The target is the gp53-like domain-containing protein from Clostridium scindens.

Target sequence: MIQTETGKFILPNGLKIFWGKGKTPKTTDPAAVYSAYVTFPETFSNGDYFFTCTEFIGTGETQKWDKVFNYYSHSNSGTYVGCTYPEKTFYWLAIGY

Starting binder: MSSMDERREEKRAKMFEALKKLFRKALENGDIRELQEAAEKFMQAGGEEFMEILVEALEEVAS

The predicted pose of the binder on its target:
Amino acid sequence: MIQTETGKFILPNGLKIFWGKGKTPKTTDPAAVYSAYVTFPETFSNGDYFFTCTEFIGTGETQKWDKVFNYYSHSNSGTYVGCTYPEKTFYWLAIGY
Amino acid sequence: MSSMDERREEKRAKMFEALKKLFRKALENGDIRELQEAAEKFMQAGGEEFMEILVEALEEVAS
Repeated sequence: MIQTETGKFILPNGLKIFWGKGKTPKTTDPAAVYSAYVTFPETFSNGDYFFTCTEFIGTGETQKWDKVFNYYSHSNSGTYVGCTYPEKTFYWLAIGY
Repeated sequence: MSSMDERREEKRAKMFEALKKLFRKALENGDIRELQEAAEKFMQAGGEEFMEILVEALEEVAS
């Protein structure tokens, strides 16, 4: 489940680990970040979960270093991931109860 | 003389063992703060490789 789809793993104590790939949209609003919504496979019990993401710089052209990813307006069932560039693939990871 | 491959494999092994330890700690007492800090660092250092190792560590700890 680490290639192109959302994955989940739930430990015996209830700890939930979700991960996946996302892509920022084509939207041409230059004054705002390009935002993608990440939907979790299950809902966390509260908002104290950990979330992080990073750009996947795939294939032959691994030169760029100007990746700015942020998340905001998160909820127990998902969060937004914003980037300064459109159509950027990112990996994300969420860990919580 | 050892190659870059040997060094890379040592780094993978250290990450794998660290993640297993942190997941076991989370199972024992529910504390995920150290796991959070490590996950952030590992994601920044090499996200694709980290995600693969993360899944492997989870499968071992849960088995």

Every structure, gain, loss and neutral effect described here is a computational estimate, not a measurement.

## Step 1: position 48

The mutation is binder glutamate 48 to arginine, in helix 3, where the glutamate rests against target Phe56 and Tyr91. It makes no appreciable difference to predicted complex formation, so the starting design remains the baseline. Arginine hydrogen-bonds to Tyr91 but leaves Phe56, and binder Met43 loses Tyr91, changes that may cancel out.

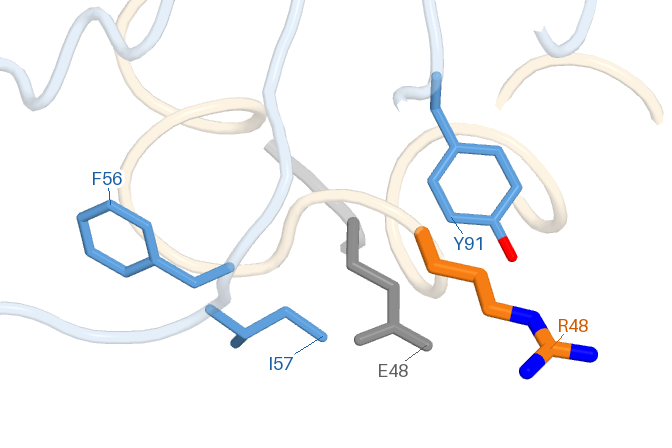
Glutamate 48 (gray) to arginine (orange), with target Phe56, Ile57 and Tyr91 in blue. Only one of the repeated predictions is pictured each time, with dashes for its possible hydrogen bonds; some don't hold up in repeat predictions, and the text doesn't count them.

## Step 2: position 18

Here binder alanine 18 to valine is examined, at a helix 1 site with no lasting target contact. Predicted binding is enhanced, and Val18 joins the baseline. Valine also stays off the target, while binder Met43 gains target Leu93 and binder Glu48 loses target Phe56. These contacts do not explain the gain.

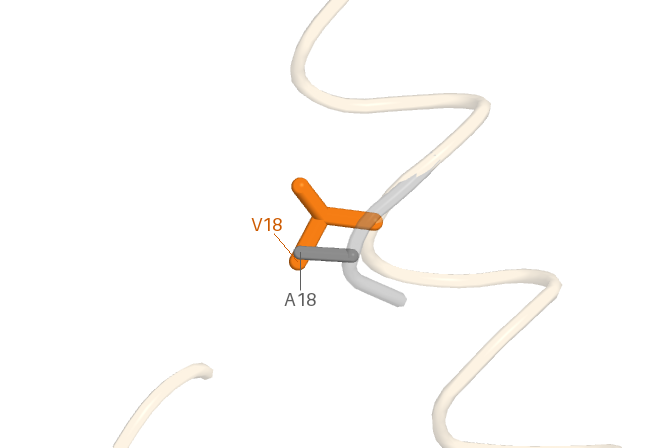
Alanine 18 to valine, with no target residue near enough to show.

## Step 3: positions 39, 50 and 52

The binder takes alanine 39 to glycine in helix 2, with phenylalanine 50 to tryptophan and glutamate 52 to proline in helix 3. The alanine grazes target Phe50, Leu93 and Ile95, the phenylalanine meets Leu93, and the glutamate meets Met1. Modelled binding is severely impaired, and the baseline stands. No reliable pose emerges, perhaps because glycine and proline both destabilize helices.

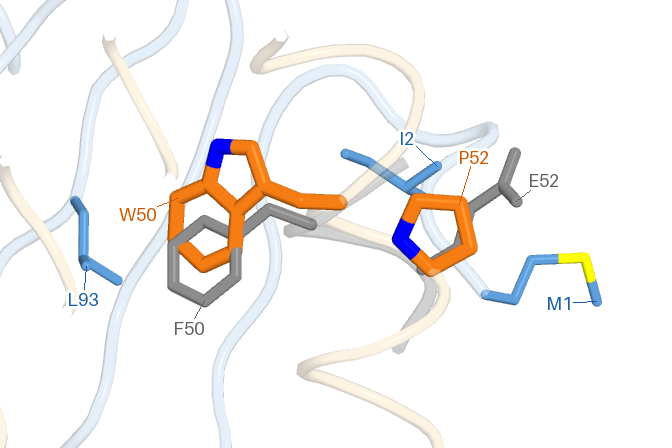
Glutamate 52 to proline and phenylalanine 50 to tryptophan, with target Met1, Ile2 and Leu93.

## Step 4: positions 36, 44 and 54

This step combines binder glutamine 36 to glutamate and glutamine 44 to asparagine in helix 2 with leucine 54 to lysine in helix 3. Gln36 lies against target Phe50, Gln44 skims target Thr54, and Leu54 skims target Ile17 and Leu93. In predicted binding, this falls far behind the baseline. The binder cannot be placed confidently; a charged lysine facing nonpolar residues is one possible cause.

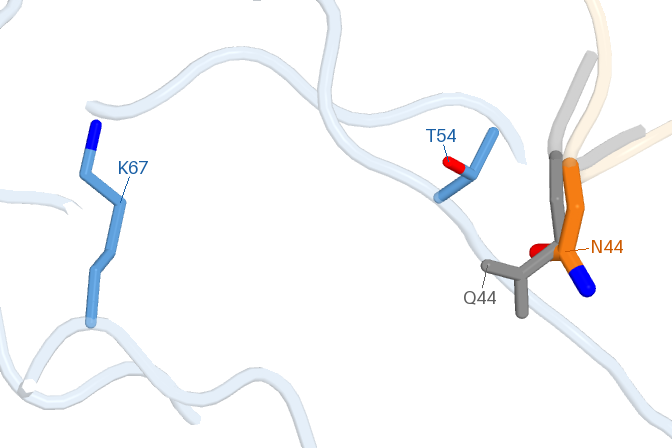
Glutamine 44 to asparagine, with target Thr54 and Lys67.

## Step 5: positions 36 and 58

Binder glutamine 36 to glutamate, beside target Phe50, now accompanies leucine 58 to phenylalanine. This helix 3 leucine spans target Phe9, Leu11 and Ile17. Following these mutations, computed binding is sharply reduced, and neither is kept. Glutamate retains Phe50, but the new ring loses Leu11. Either charge or shape could be responsible.

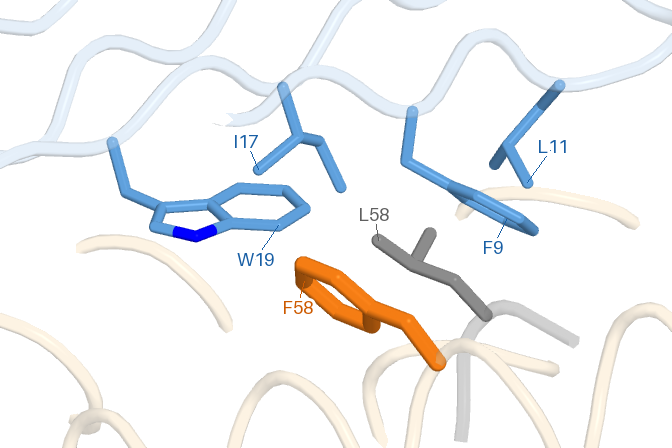
Leucine 58 to phenylalanine, with target Phe9, Leu11, Ile17 and Trp19.

## Step 6: positions 36 and 58 again

The same binder residues, with the same partners, undergo glutamine 36 to leucine and leucine 58 to tyrosine. The predicted consequence for complex formation is a large loss, so both are dropped. Leu36 adds target Ile95, but Tyr58 misses target Ile17, and binder Gly30 loses its backbone hydrogen bond to target Tyr97. The ring may displace the binder.

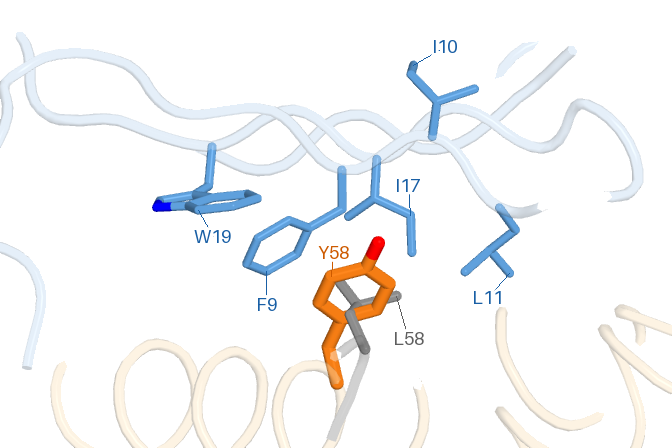
Leucine 58 to tyrosine, with target Phe9, Leu11 and Ile17.

## Step 7: position 35

Here the mutation is binder leucine 35 to histidine, where helix 2 meets target Ile95. Expected binding is diminished, and leucine stays. Histidine holds no steady contact, although binder Arg33 gains a salt bridge to target Asp48. A polar ring probably suits this nonpolar site less well.

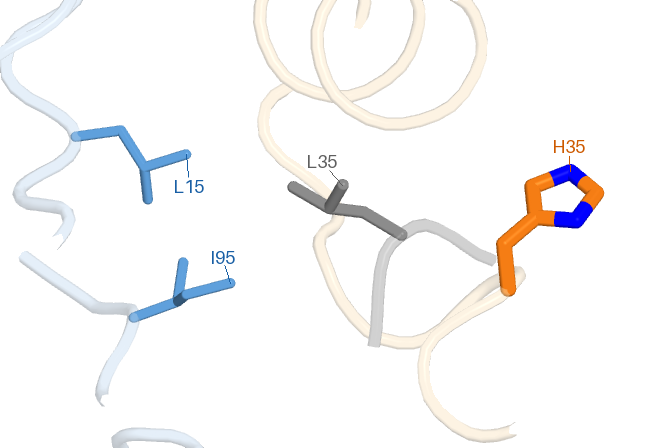
Leucine 35 to histidine, with target Leu15 and Ile95.

## Step 8: position 52

Binder glutamate 52 to leucine replaces a residue lying against target Met1. The model gives essentially unaltered binding, and the baseline holds. Leucine only brushes Met1, suggesting that this contact contributes little.

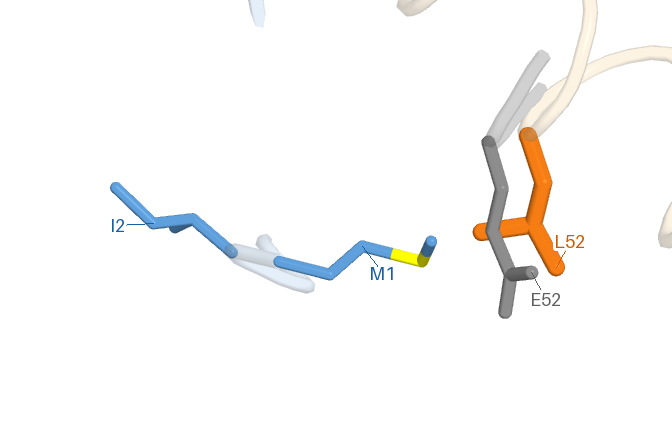
Glutamate 52 to leucine, with target Met1 and Ile2.

## Step 9: positions 23, 40 and 59

Each binder helix takes a mutation: phenylalanine 23 to isoleucine, glutamate 40 to isoleucine and glutamate 59 to methionine. Phe23 contacts target Ile17, Glu40 grazes target Phe50 and Thr52, and Glu59 contacts target Phe9. For predicted binding, this is a setback, and none is kept. Ile40 and Met59 meet target Phe50 and Phe9 respectively, but Ile23 trades target Ile17 for Leu11 and the hydrogen bond to target Tyr97 disappears. Those losses may outweigh the new packing.

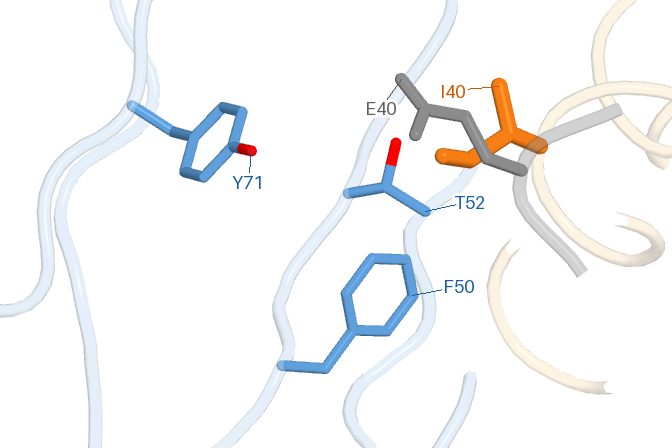
Glutamate 40 to isoleucine, with target Phe50, Thr52 and Tyr71.

## Step 10: positions 40, 48 and 59

The binder takes glutamate 40 to threonine, glutamate 48 to arginine and glutamate 59 to leucine. These glutamates respectively skim target Phe50 and Thr52, hydrogen-bond to Tyr91 and lean on Phe9. Afterwards, modelled binding is greatly reduced against the baseline. Arg48 moves to target Phe56, Leu59 disengages, and binder Met43 loses target Tyr91, Trp92 and Leu93, suggesting that helix 2 sits less snugly.

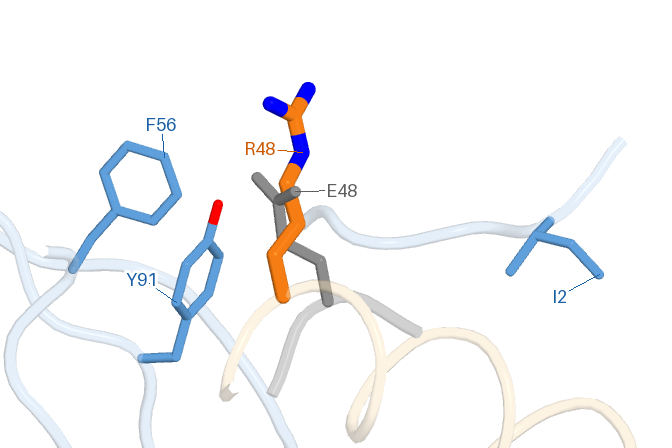
Glutamate 48 to arginine, with target Ile2, Phe56 and Tyr91.

## Step 11: positions 35, 58 and 62

Three binder side chains grow: leucine 35 to phenylalanine, leucine 58 to tyrosine and alanine 62 to valine. Leu35 touches target Ile95, Leu58 spans target Phe9, Leu11 and Ile17, and Ala62 touches target Phe9. The computed consequence is a heavy loss in complex formation, and the baseline stays. Phe35 adds target Ile17, while Tyr58 leaves it and hydrogen-bonds to the target's Ile10 backbone. Val62 merely grazes target Pro12, and the bond to target Tyr97 is lost. Crowding is a plausible cause.

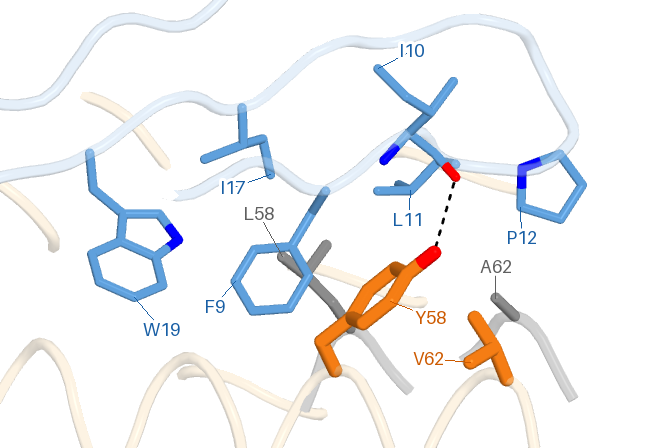
Leucine 58 to tyrosine and alanine 62 to valine, with target Phe9, Ile10, Leu11 and Pro12.

## Step 12: positions 39 and 40

Here binder alanine 39 to glutamate and glutamate 40 to glutamine are examined. Both original residues lightly touch target Phe50, and the alanine also borders Leu93 and Ile95. Predicted binding is greatly diminished, and the pair is discarded. There is no dependable pose, possibly because position 39 lacks room for a larger, charged residue.

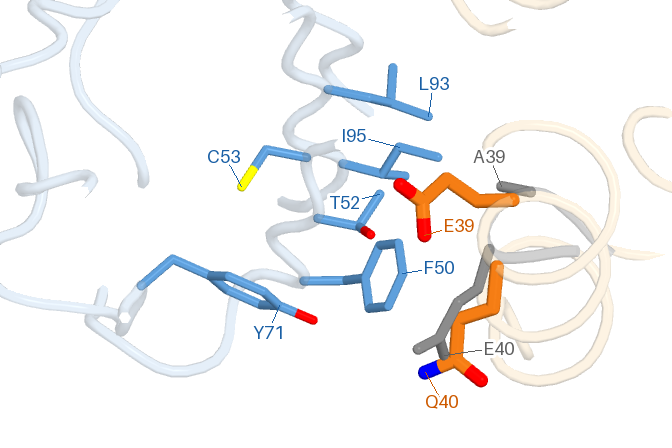
Alanine 39 to glutamate and glutamate 40 to glutamine, overlaid on the earlier pose, with target Phe50, Leu93 and Ile95.

## Step 13: positions 48 and 51

Binder helix 3 takes glutamate 48 to serine and methionine 51 to tryptophan. The glutamate hydrogen-bonds to target Tyr91, and the methionine rests on target Trp19. The model returns badly impaired binding, so neither is retained. Serine loses contact, while tryptophan touches both Trp19 and Tyr91. The missing glutamate contact or the rigid, bulky ring may be to blame.

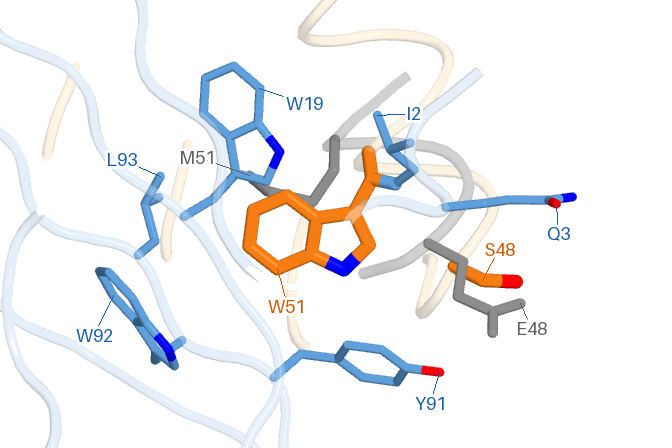
Methionine 51 to tryptophan and glutamate 48 to serine, with target Trp19 and Tyr91.

## Step 14: positions 40, 58 and 59

The binder mutations are glutamate 40 to tyrosine, leucine 58 to threonine and glutamate 59 to lysine. Glu40 skims target Phe50 and Thr52, Leu58 covers target Phe9, Leu11 and Ile17, and Glu59 shares Phe9. In expected binding, this is a long way back from the baseline. Tyrosine settles against Phe50, but threonine keeps only Phe9 and lysine disengages. The hydrophobic patch is probably left underfilled.

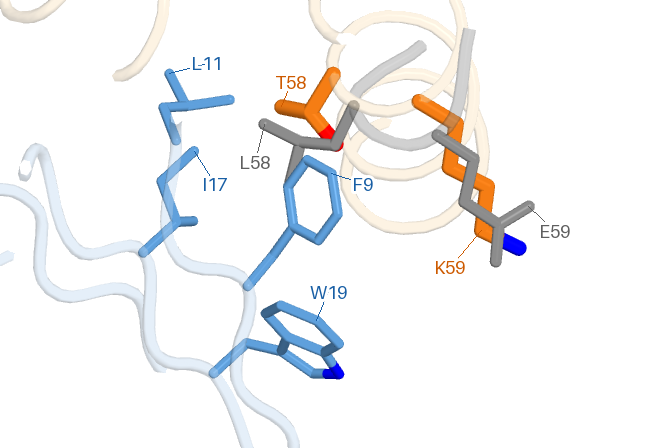
Leucine 58 to threonine and glutamate 59 to lysine, with target Phe9, Leu11 and Ile17.

## Step 15: positions 36 and 43

Binder helix 2 takes glutamine 36 to isoleucine and methionine 43 to phenylalanine. The glutamine touches target Phe50, and the methionine lies across target Thr52, Thr54, Tyr91, Trp92 and Leu93. Following these mutations, predicted binding is enhanced, and both enter the baseline. Isoleucine keeps Phe50, and phenylalanine adds target Cys53 and Phe56, though binder Leu35 loses target Ile95. Broader nonpolar coverage of the strands likely helps, but the two contributions cannot be separated.

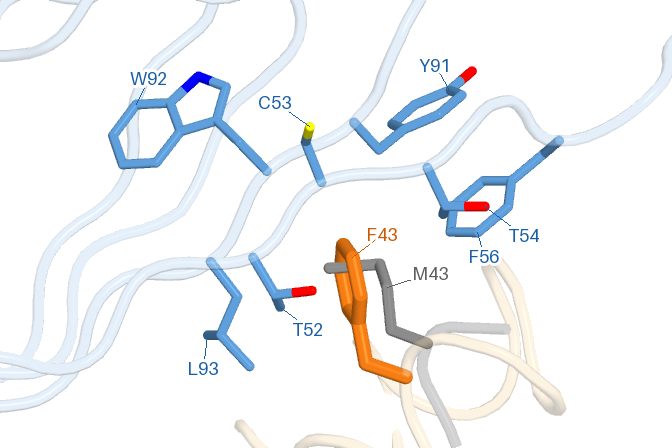
Methionine 43 to phenylalanine, with target Thr52, Cys53, Thr54, Phe56 and Tyr91.

## Step 16: positions 30, 54 and 59

This step combines binder glycine 30 to lysine, leucine 54 to isoleucine and glutamate 59 to glutamine. The loop glycine's backbone hydrogen-bonds to target Tyr97, the leucine grazes target Ile17 and Leu93, and the glutamate meets target Phe9. The modelled consequence for complex formation is a loss, and the baseline holds. These contacts persist, and lysine adds packing against Tyr97, so they leave the decline unexplained.

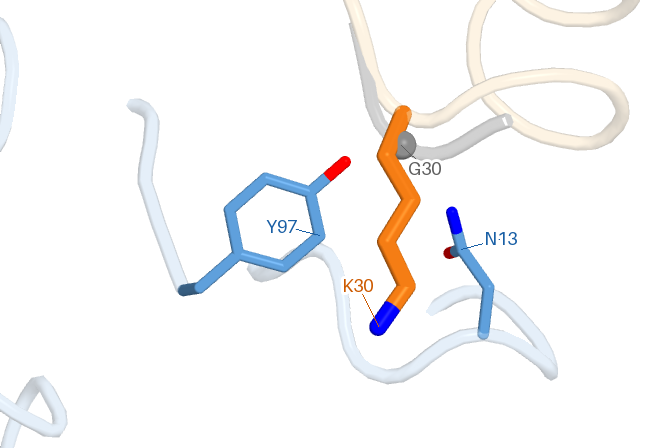
Glycine 30 to lysine, with target Asn13 and Tyr97.

## Step 17: positions 37, 47 and 62

Here binder glutamate 37 to arginine, glycine 47 to proline and alanine 62 to methionine are examined. Glu37, in helix 2, has no steady partner; at opposite ends of helix 3, Gly47 skims target Phe56 and Ala62 touches target Phe9. Computed binding is enhanced, and all three join the baseline. Arginine stays unengaged, proline meets target Thr54 and Tyr91, and methionine covers target Phe9, Leu11 and Pro12. Binder Leu54 also settles onto target Ile17 and Trp19. Added packing at both ends may seat the helix better.

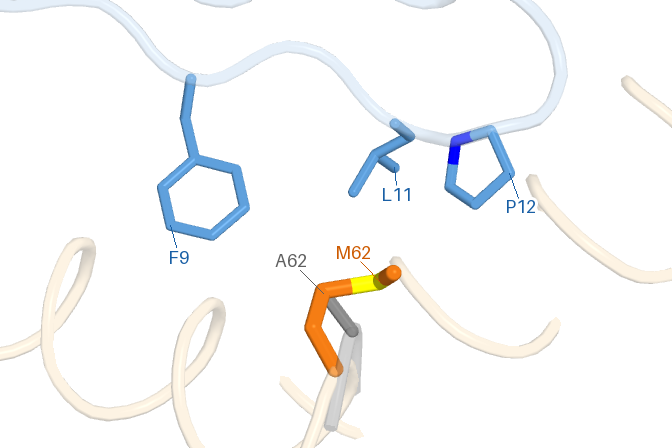
Alanine 62 to methionine, with target Phe9, Leu11 and Pro12.

## Step 18: positions 17 and 59

Two binder charges reverse: glutamate 17 to lysine and glutamate 59 to lysine. Glu17, in helix 1, has no stable target contact, and Glu59 now only grazes target Phe9. Modelled binding is about unaltered, so the baseline stays. The lysines are just as uninvolved, which probably explains the tolerance.

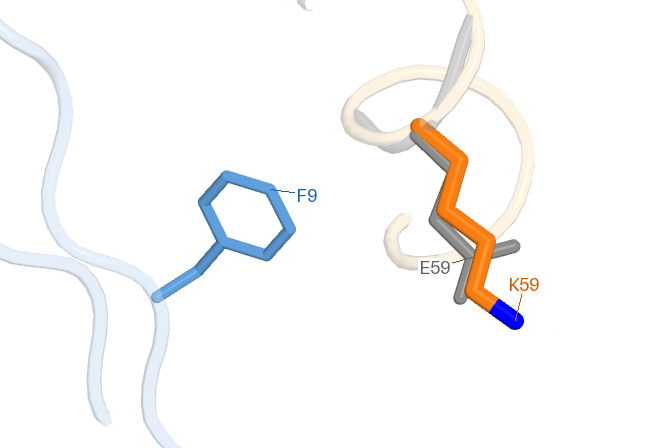
Glutamate 59 to lysine, with target Phe9.

## Step 19: positions 23 and 27

Binder helix 1 takes phenylalanine 23 to histidine and leucine 27 to lysine. Phe23 rests on target Ile17, and Leu27 on target Leu11, Pro12 and Asn13. In predicted binding, this is a major retreat from the baseline. No trustworthy pose remains, plausibly because polar side chains replace hydrophobic anchors.

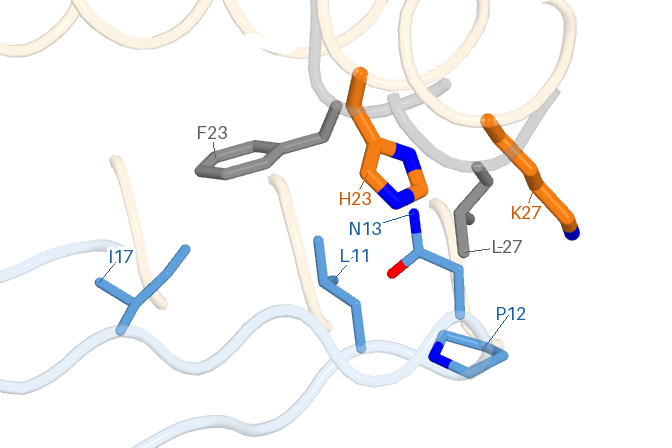
Leucine 27 to lysine and phenylalanine 23 to histidine, with target Leu11, Pro12, Asn13 and Ile17.

## What the predictions favor

The best design comes from step 17 and carries Val18, Ile36, Arg37, Phe43, Pro47 and Met62. It has a confidently modelled interface and is predicted to bind far better than the start.

Final binder: MSSMDERREEKRAKMFEVLKKLFRKALENGDIRELIRAAEKFFQAGPEEFMEILVEALEEVMS

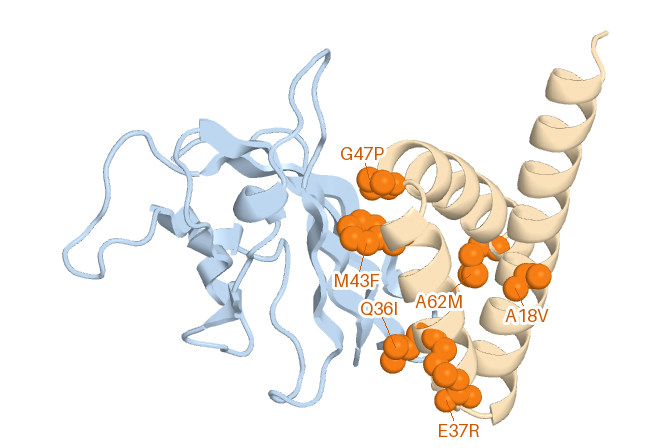
The final complex, with the target pale blue, the binder pale orange and mutated side chains as orange spheres.

The predictions favor a closely fitted hydrophobic face over the target's strands. Binder Phe23, Leu27, Leu58 and Met62 cover target Phe9, Leu11, Pro12 and Ile17, while binder Met51, Leu54 and Val55 gather on target Trp19. Gains accompany nonpolar Ile36 against target Phe50, and aromatic Phe43 and compact Pro47 against target Thr54 and Tyr91, although none is tested alone. Hydrogen bonds link the binder's Gly30 backbone to target Tyr97, Gln44 to target Thr52 and Thr54, and Glu48 to target Tyr91.

Leucine looks safest at binder position 58, since every variant replacing it fares far worse, always alongside other mutations. The predictions disfavor histidine at 35, and combinations that put polar or charged residues at 23, 27, 39 or 54, or glycine and proline within helices. They tolerate arginine at 48, leucine at 52, and lysine at 17 and 59 when the hydrophobic face is intact.